# Nanobody mutations against a PAAR domain-containing protein

Target, a PAAR domain-containing protein: MKVEYLLIGRGLDGKIKMDDYPKQKLLLGEVTVQAAGCGNNGTPLKTFEVDHIQHNGHVYAVAIGRSATGQEIIQFIESSGVKPIPDELL

Starting nanobody: QVQLQESGGGLVAAGGSLRLSCAASGNISSIAVMGWYRQAPGKERELVASILKRRATYYADSVKGRFTISRDNAKNTVYLAMASLKPEDTAVYYCAARAQREIVSTRLRESDVDYWGQGTQVTVSS

This is the structural model for those sequences.
């Protein structure tokens, strides 16, 4: 079942990625591959470590690719409109 | 205030299993995340596993697939089921909890822990 992952870091601050739940890591990059295991033009895949963030009674999947403060995470949750993980999946 | 009481530690042969329990008492409605830290001799304390009240979990890479954290909200108790135990799992295991904040993460930092248990020894013999 897919949920929304809020991305923070690696040039993707505030972006949302739909992916299967649960995951503790996301690997993102260009889907066009010239050689196996690499992104387009050899660009490495971007790694995010998934955290579960409880805020305002909801739990959010937040994929962390850089350090971020609690206030920064709250701002991105609110501005992105990311949906919380549905209770039935928790 | 919250009090945390661990139990279930002991001596076990490699490949064996144990289940740790942490019973919370006091102002337990304020607790947002509970988890287990461990400290082996000569090493720093490390987060092993944690669980939110809403049951989202975290596991350290070293225990993923072998340990399972769960909670019984009616008993205010968190469990750590440990399987396929190895000598390197030998440590004092501490129950840890963090009170409700505007934001709470399963990746609980040691400096953010509000309440600690007394610790329970787990020894895995080869």
């Amino acid at each position: 079942m897919k949920v929304e992952y809020l991305l923070i870091g690696r040039g993707l601050d505030g972006k949302i990625k739909m992916d299967d739940y649960p995951k503790q890591k996301l690997l993102l990059g260009e889907v066009t591959v010239q050689a196996a295991g690499c992104g387009n033009n050899g660009t490495p895949l971007k790694t995010f470590e998934v955290d579960h963030i409880q805020h305002n009674g909801h739990v959010y999947a937040v994929a962390i690719g850089r350090s971020a403060t609690g206030q920064e995470i709250i701002q991105f949750i609110e501005s992105s409109g990311v949906k919380p993980i549905p209770d039935e999946l928790l | 205030q919250v009090q945390l009481q661990e139990s279930g530690g002991g001596l076990v042969a490699a490949g064996g299993s144990l289940r740790l329990s942490c019973a919370a008492s006091g102002n337990i409605s304020s607790i947002a995340v509970m988890g287990w830290y461990r400290q082996a001799p000569g090493k720093e304390r490390e987060l092993v596993a944690s669980i939110l009240k809403r049951r989202a979990t975290y596991y350290a890479d070293s225990v993923k697939g072998r340990f399972t954290i769960s909670r019984d909200n009616a008993k205010n108790t968190v469990y750590l089921a440990m399987a396929s135990l190895k000598p390197e799992d030998t440590a004092v295991y501490y129950c840890a909890a963090r009170a409700q904040r505007e934001i709470v993460s399963t990746r609980l930092r040691e400096s953010d822990v509000d309440y600690w248990g007394q610790g329970t020894q787990v020894t895995v013999s080869s």

The site centered on a target strand running from Asp51 to His55, with Val59, a helix bearing Gly70, Ile73 and Ile74, and loop residues Gln24 and Leu90 around it. The nanobody approached through CDR2 (mutated here at positions 52–59) and CDR3 (102–107). Numbering is sequential along each chain.

All structures and binding effects are a model's presumably reasonable guesses, not measurements. Each round mutated the reference, the best binder so far, and was compared with it.

## 1. Position 56

Proline went in place of Ala56, which lay against target His52. The mutation was predicted to be deleterious. Proline made no steady contact, and binder Arg54 lost target Gly57, Val59 and Asp87, perhaps because the rigid ring reshaped CDR2.

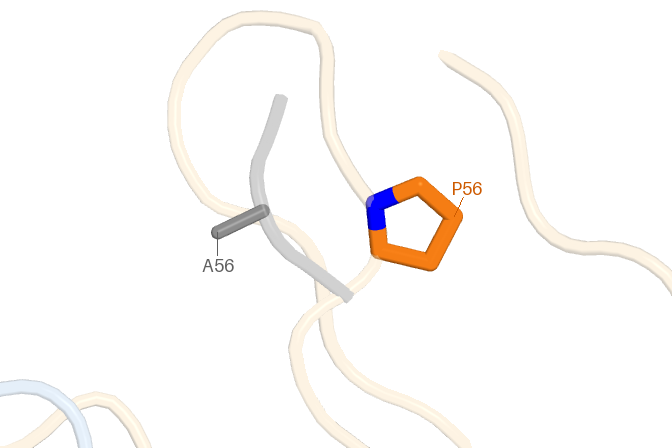
Proline in place of Ala56, with old side chain gray, new orange, and no target residue (otherwise blue) near enough to draw. Dashes in these pictures mark polar contacts in a single prediction; the discussion ignores those that don't recur across predictions.

## 2. Positions 58, 103 and 105

Glutamine went in place of Tyr58, serine in place of Ile103 and glycine in place of Ser105. The originals respectively grazed target Gln24, packed against Ile53, Gly70, Ile73 and Ile74, and hydrogen-bonded to Asp51.

Predicted affinity was lower. Gln58 bonded to the target's Val50 backbone, but Gly105 lost the Asp51 bond and Ser103 packed only against Ile74. Uncovering that hydrophobic patch plausibly contributed.

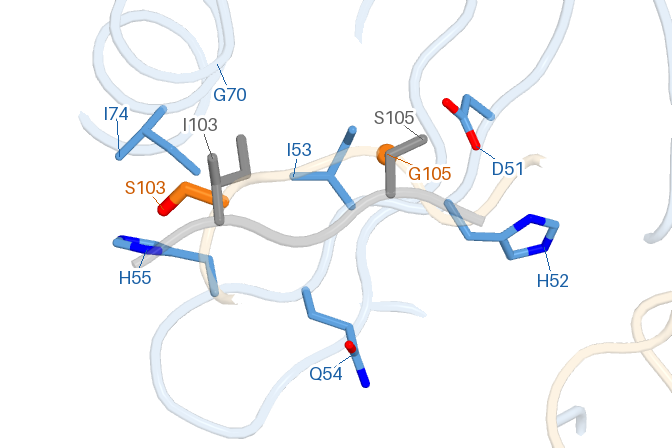
Serine at 103 and glycine at 105, near target Asp51, Ile53, Gly70 and Ile74.

## 3. Positions 52, 102 and 104

This round put aspartate in place of Leu52, arginine in place of Glu102 and phenylalanine in place of Val104. Leucine had touched target Val59, glutamate His55 and Ile74, and valine's backbone had paired with that of Gln54.

The result was a large predicted loss, without a reliable pose. A charge beside hydrophobic Val59 was one possible cause among the three.

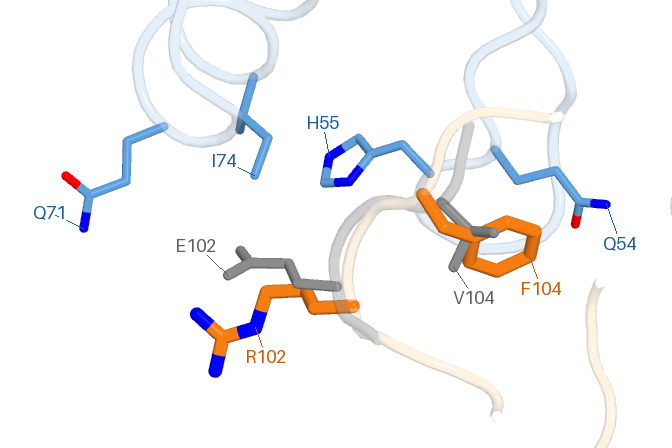
Arginine at 102 and phenylalanine at 104, near target Gln54, His55 and Ile74.

## 4. Positions 57, 59 and 102

Isoleucine went in place of Thr57, asparagine in place of Tyr59 and tyrosine in place of Glu102. The first two had brushed target Gln24, with Thr57 also near His52. Glu102 had contacted target Ile74 and bonded through its backbone to His55.

The combination was computed to be favorable and became the reference. Asn59's backbone bonded to target Gln24, Tyr102 added packing against His55, and Ile57 remained peripheral. Binder Lys53 gained target Val59 and Leu90 while binder Arg54 lost its main contacts, suggesting that CDR2 had resettled.

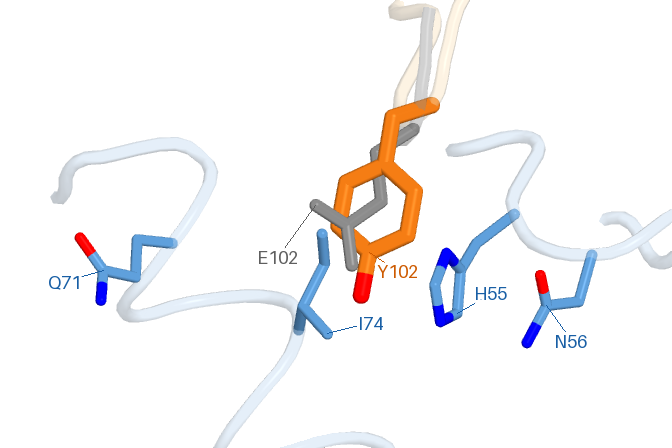
Tyrosine in place of Glu102, near target His55 and Ile74.

## 5. Positions 54, 102 and 103

The mutations were leucine in place of Arg54, phenylalanine in place of Tyr102 and lysine in place of Ile103. These residues had respectively skimmed target Leu90, leaned on His55 and Ile74, and covered the hydrophobic patch.

Predicted affinity fell sharply, and the binder's placement was uncertain. Burying lysine's charge among isoleucines may have contributed.

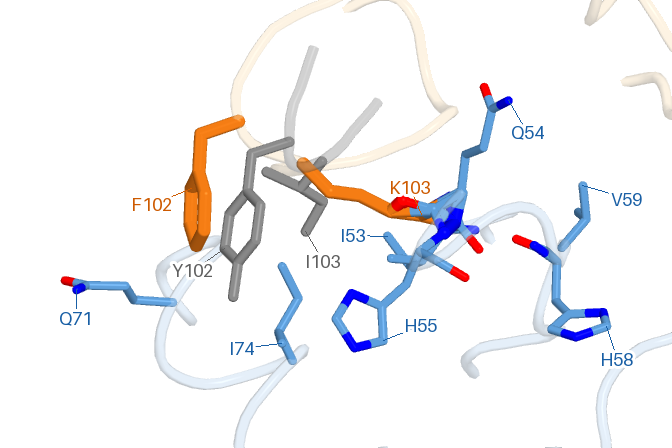
Phenylalanine at 102 and lysine at 103, near target Ile53, His55 and Ile74.

## 6. Positions 52, 58 and 107

Glycine went in place of Leu52, which touched target Gln54 and Val59, and phenylalanine in place of Tyr58, which grazed Gln24. Histidine went in place of Arg107, which formed a salt bridge with target Glu49 and bonded to Gln24, Val50 and Asp51.

The set was computed to be strongly unfavorable, with no dependable pose. Losing leucine's packing or arginine's charge could explain this.

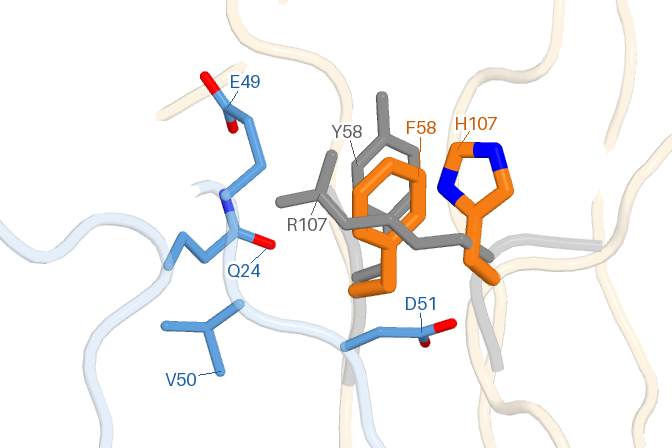
Histidine at 107 and phenylalanine at 58, overlaid on the earlier pose near target Gln24, Glu49 and Asp51.

## 7. Position 103

Leucine went in place of Ile103, which covered target Ile53, Gly70, Ile73 and Ile74. This was predicted to be neutral, and the reference stood. Leucine reached the same residues, consistent with its similar size and hydrophobicity.

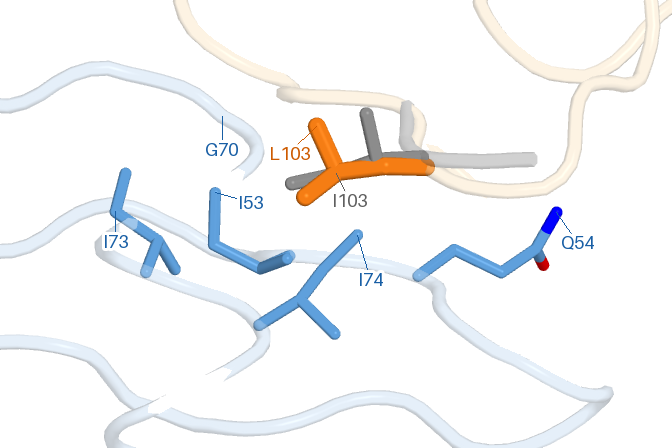
Leucine in place of Ile103, near target Ile53, Gly70, Ile73 and Ile74.

## 8. Position 54

Alanine went in place of Arg54, which made only glancing contact with target Leu90. A large predicted loss followed. Alanine's own faint contacts did not explain it, but binder Lys53 lost target Val59 and Leu90, and binder Leu52 lost Gln54. Arginine may have supported the loop's arrangement.

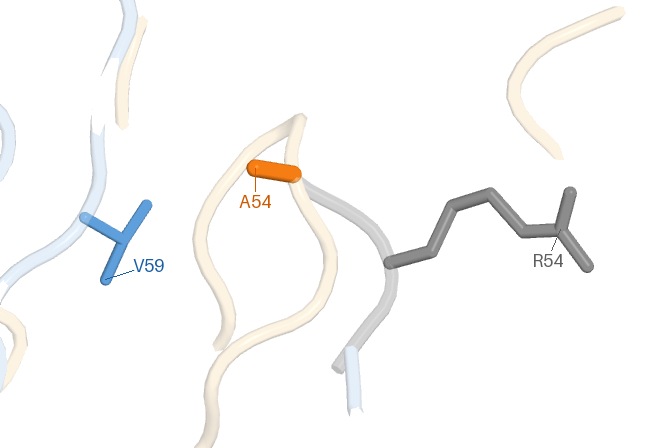
Alanine in place of Arg54, with the old binder overlaid on the new pose near target Val59.

## 9. Positions 58, 103 and 107

This round tried valine in place of Tyr58, glutamate in place of Ile103 and tyrosine in place of Arg107. The originals respectively brushed target Gln24, filled the hydrophobic patch and paired with Glu49.

The trio was predicted to be highly deleterious, and no trustworthy pose emerged. A buried charge and a missing salt bridge were both plausible causes.

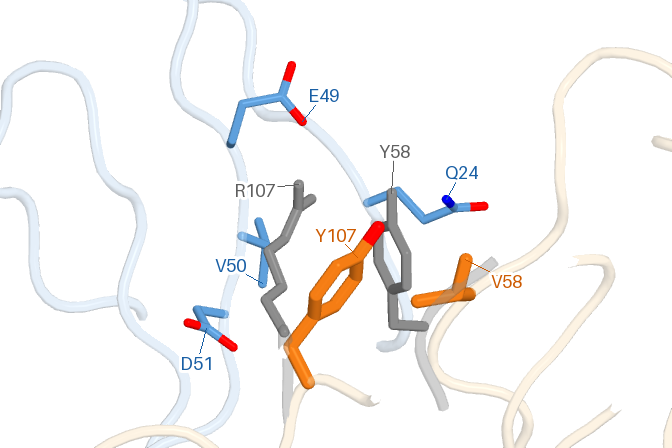
Valine at 58 and tyrosine at 107, near target Gln24, Glu49 and Asp51.

## 10. Position 102

Glutamate went back in place of Tyr102, which rested against target His55 and Ile74. Predicted affinity was higher, making this the reference. Glutamate kept the backbone bond to His55 and the Ile74 contact, while binder Thr106 gained packing against target His52. The ring was evidently dispensable, so round 4's gain probably came from position 57, 59 or both.

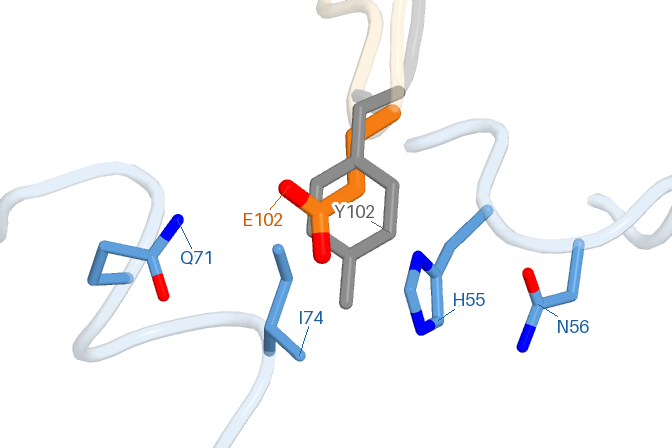
Glutamate in place of Tyr102, near target His55 and Ile74.

## 11. Position 103

Leucine was again put in place of Ile103 on the hydrophobic patch. Predicted affinity was essentially unchanged, as was the reference. The contacts matched, suggesting that either branching pattern fitted.

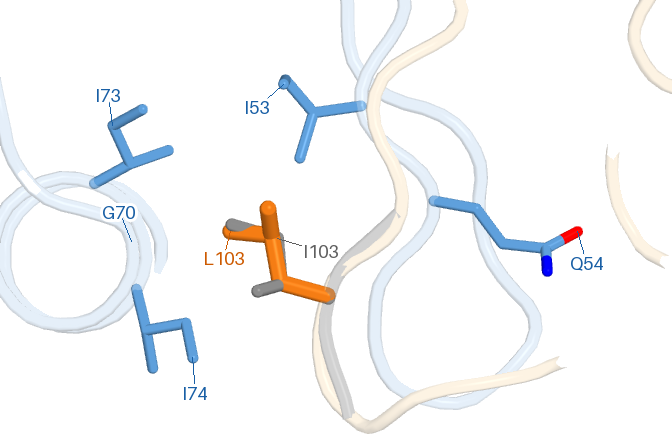
Leucine in place of Ile103, beside target Ile53, Gly70, Ile73 and Ile74.

## 12. Positions 59, 106 and 107

Glutamine went in place of Asn59, tyrosine in place of Thr106 and histidine in place of Arg107. Asparagine had bonded to target Gln24, threonine to Asp51 and His52, and arginine to Glu49, Val50 and Asp51.

Together they were computed to be very unfavorable. Gln59 kept its bond and Tyr106 reached target Gln54 and Val59, but His107 retained only a backbone bond to Asp51. The lost salt bridge, or tyrosine's bulk, may have been responsible.

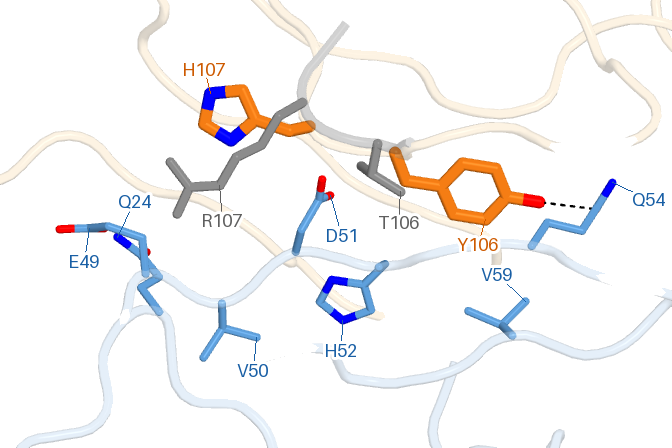
Tyrosine at 106 and histidine at 107, near target Glu49, Asp51, His52 and Gln54.

## 13. Position 107

Glutamate went in place of Arg107, the partner of target Glu49 and Asp51. Predicted affinity was far lower, with the pose in doubt. The reversed charge was probably repelled by those two acidic residues.

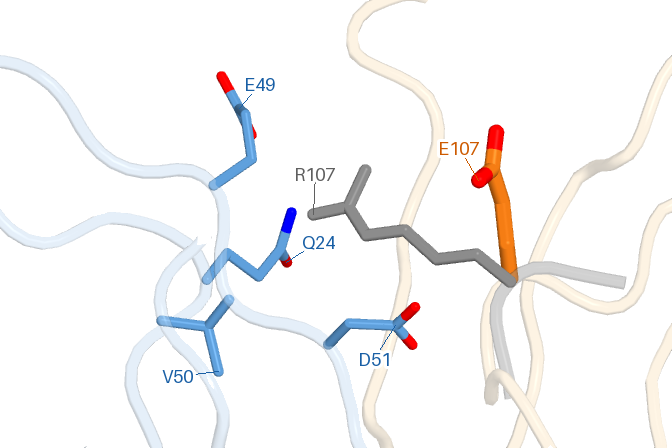
Glutamate in place of Arg107, near target Glu49 and Asp51.

## 14. Positions 57, 58 and 103

Serine went in place of Ile57, histidine in place of Tyr58 and tyrosine in place of Ile103. Ile57 had skimmed target Gln24 and His52, Tyr58 now packed against Gln24, and Ile103 covered the patch.

The predicted loss was large. Ser57 still grazed target His52, His58 bonded to Gln24 and Tyr103 kept isoleucine's partners, so the contacts offered little explanation.

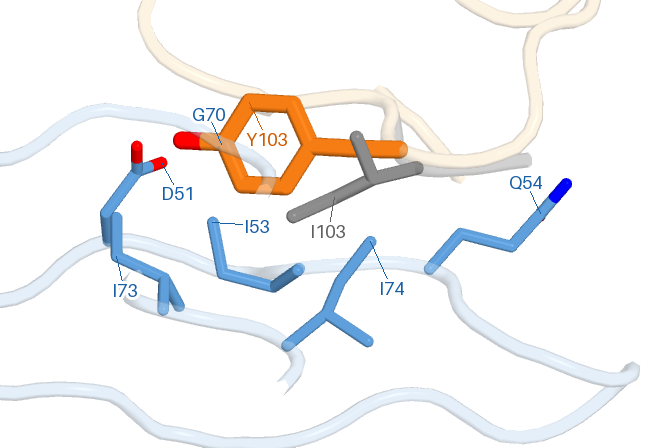
Tyrosine in place of Ile103, near target Ile53, Gly70, Ile73 and Ile74.

## 15. Positions 56, 103 and 105

This round put tyrosine in place of Ala56, leucine in place of Ile103 and arginine in place of Ser105. The originals had contacted target His52, the hydrophobic patch and Asp51, respectively.

The set was predicted to be beneficial and became the reference. Tyr56 spanned target His52, Val59 and Leu90, while Arg105 traded Asp51 for a bond to the Ala68 backbone. Because leucine alone had been neutral, the longer reach at 56, 105 or both probably supplied the gain.

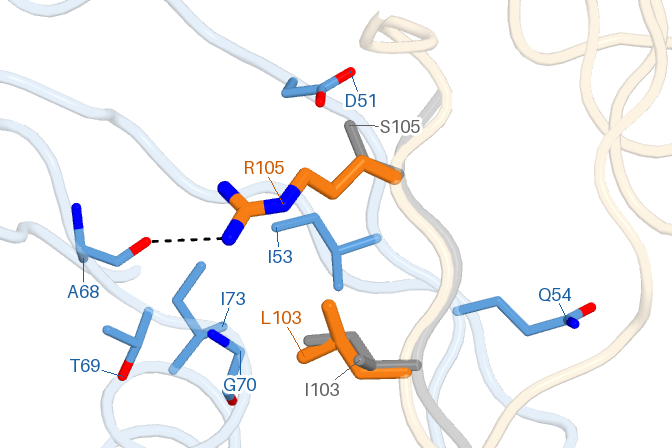
Leucine at 103 and arginine at 105, near target Asp51, Ile53, Ala68 and Ile73.

## 16. Position 106

Serine went in place of Thr106, which packed against target His52 and bonded to its backbone. This was computed to be strongly unfavorable. Serine kept those bonds and added one to target Asp51, but the His52 packing disappeared, as did binder Leu52's contact with target Val59. Threonine's methyl group probably steadied the fit.

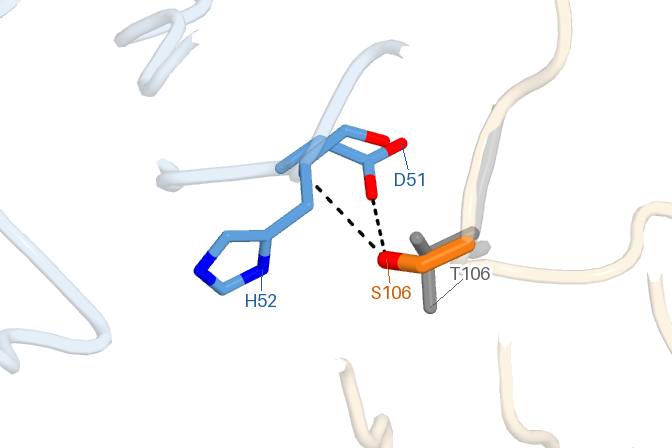
Serine in place of Thr106, near target Asp51 and His52.

## What the predictions favored

The best design, from round 15: QVQLQESGGGLVAAGGSLRLSCAASGNISSIAVMGWYRQAPGKERELVASILKRRYIYNADSVKGRFTISRDNAKNTVYLAMASLKPEDTAVYYCAARAQRELVRTRLRESDVDYWGQGTQVTVSS

It carried Tyr56, Ile57, Asn59, Leu103 and Arg105, with a confidently modelled interface and much higher predicted affinity than the start.

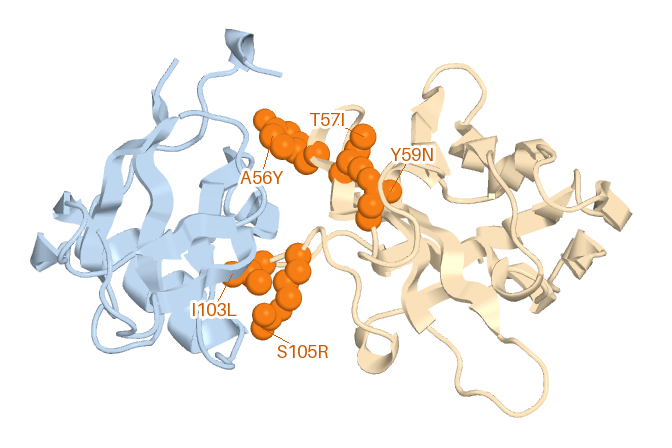
The final complex, with target pale blue, binder pale orange and side chains that differ from the start as orange spheres.

The predictions favored CDR3 running along the target strand, with backbone bonds from binder positions 102, 104, 106 and 107 to target His55, Gln54, His52 and Asp51. They preferred glutamate to tyrosine at 102, isoleucine or leucine at 103 on the hydrophobic patch, and threonine at 106. Arginine suited 107, near the target's acidic residues, although its salt bridge was absent from the final model.

In CDR2, they favored keeping Arg54 and covering target Val59 with Leu52 and Tyr56, the latter tested only alongside Leu103 and Arg105. They disfavored proline at 56, alanine at 54, serine at 106 and glutamate at 107. Polar, charged or aromatic residues at 103 also fared poorly in the predictions, though always in combination with other mutations.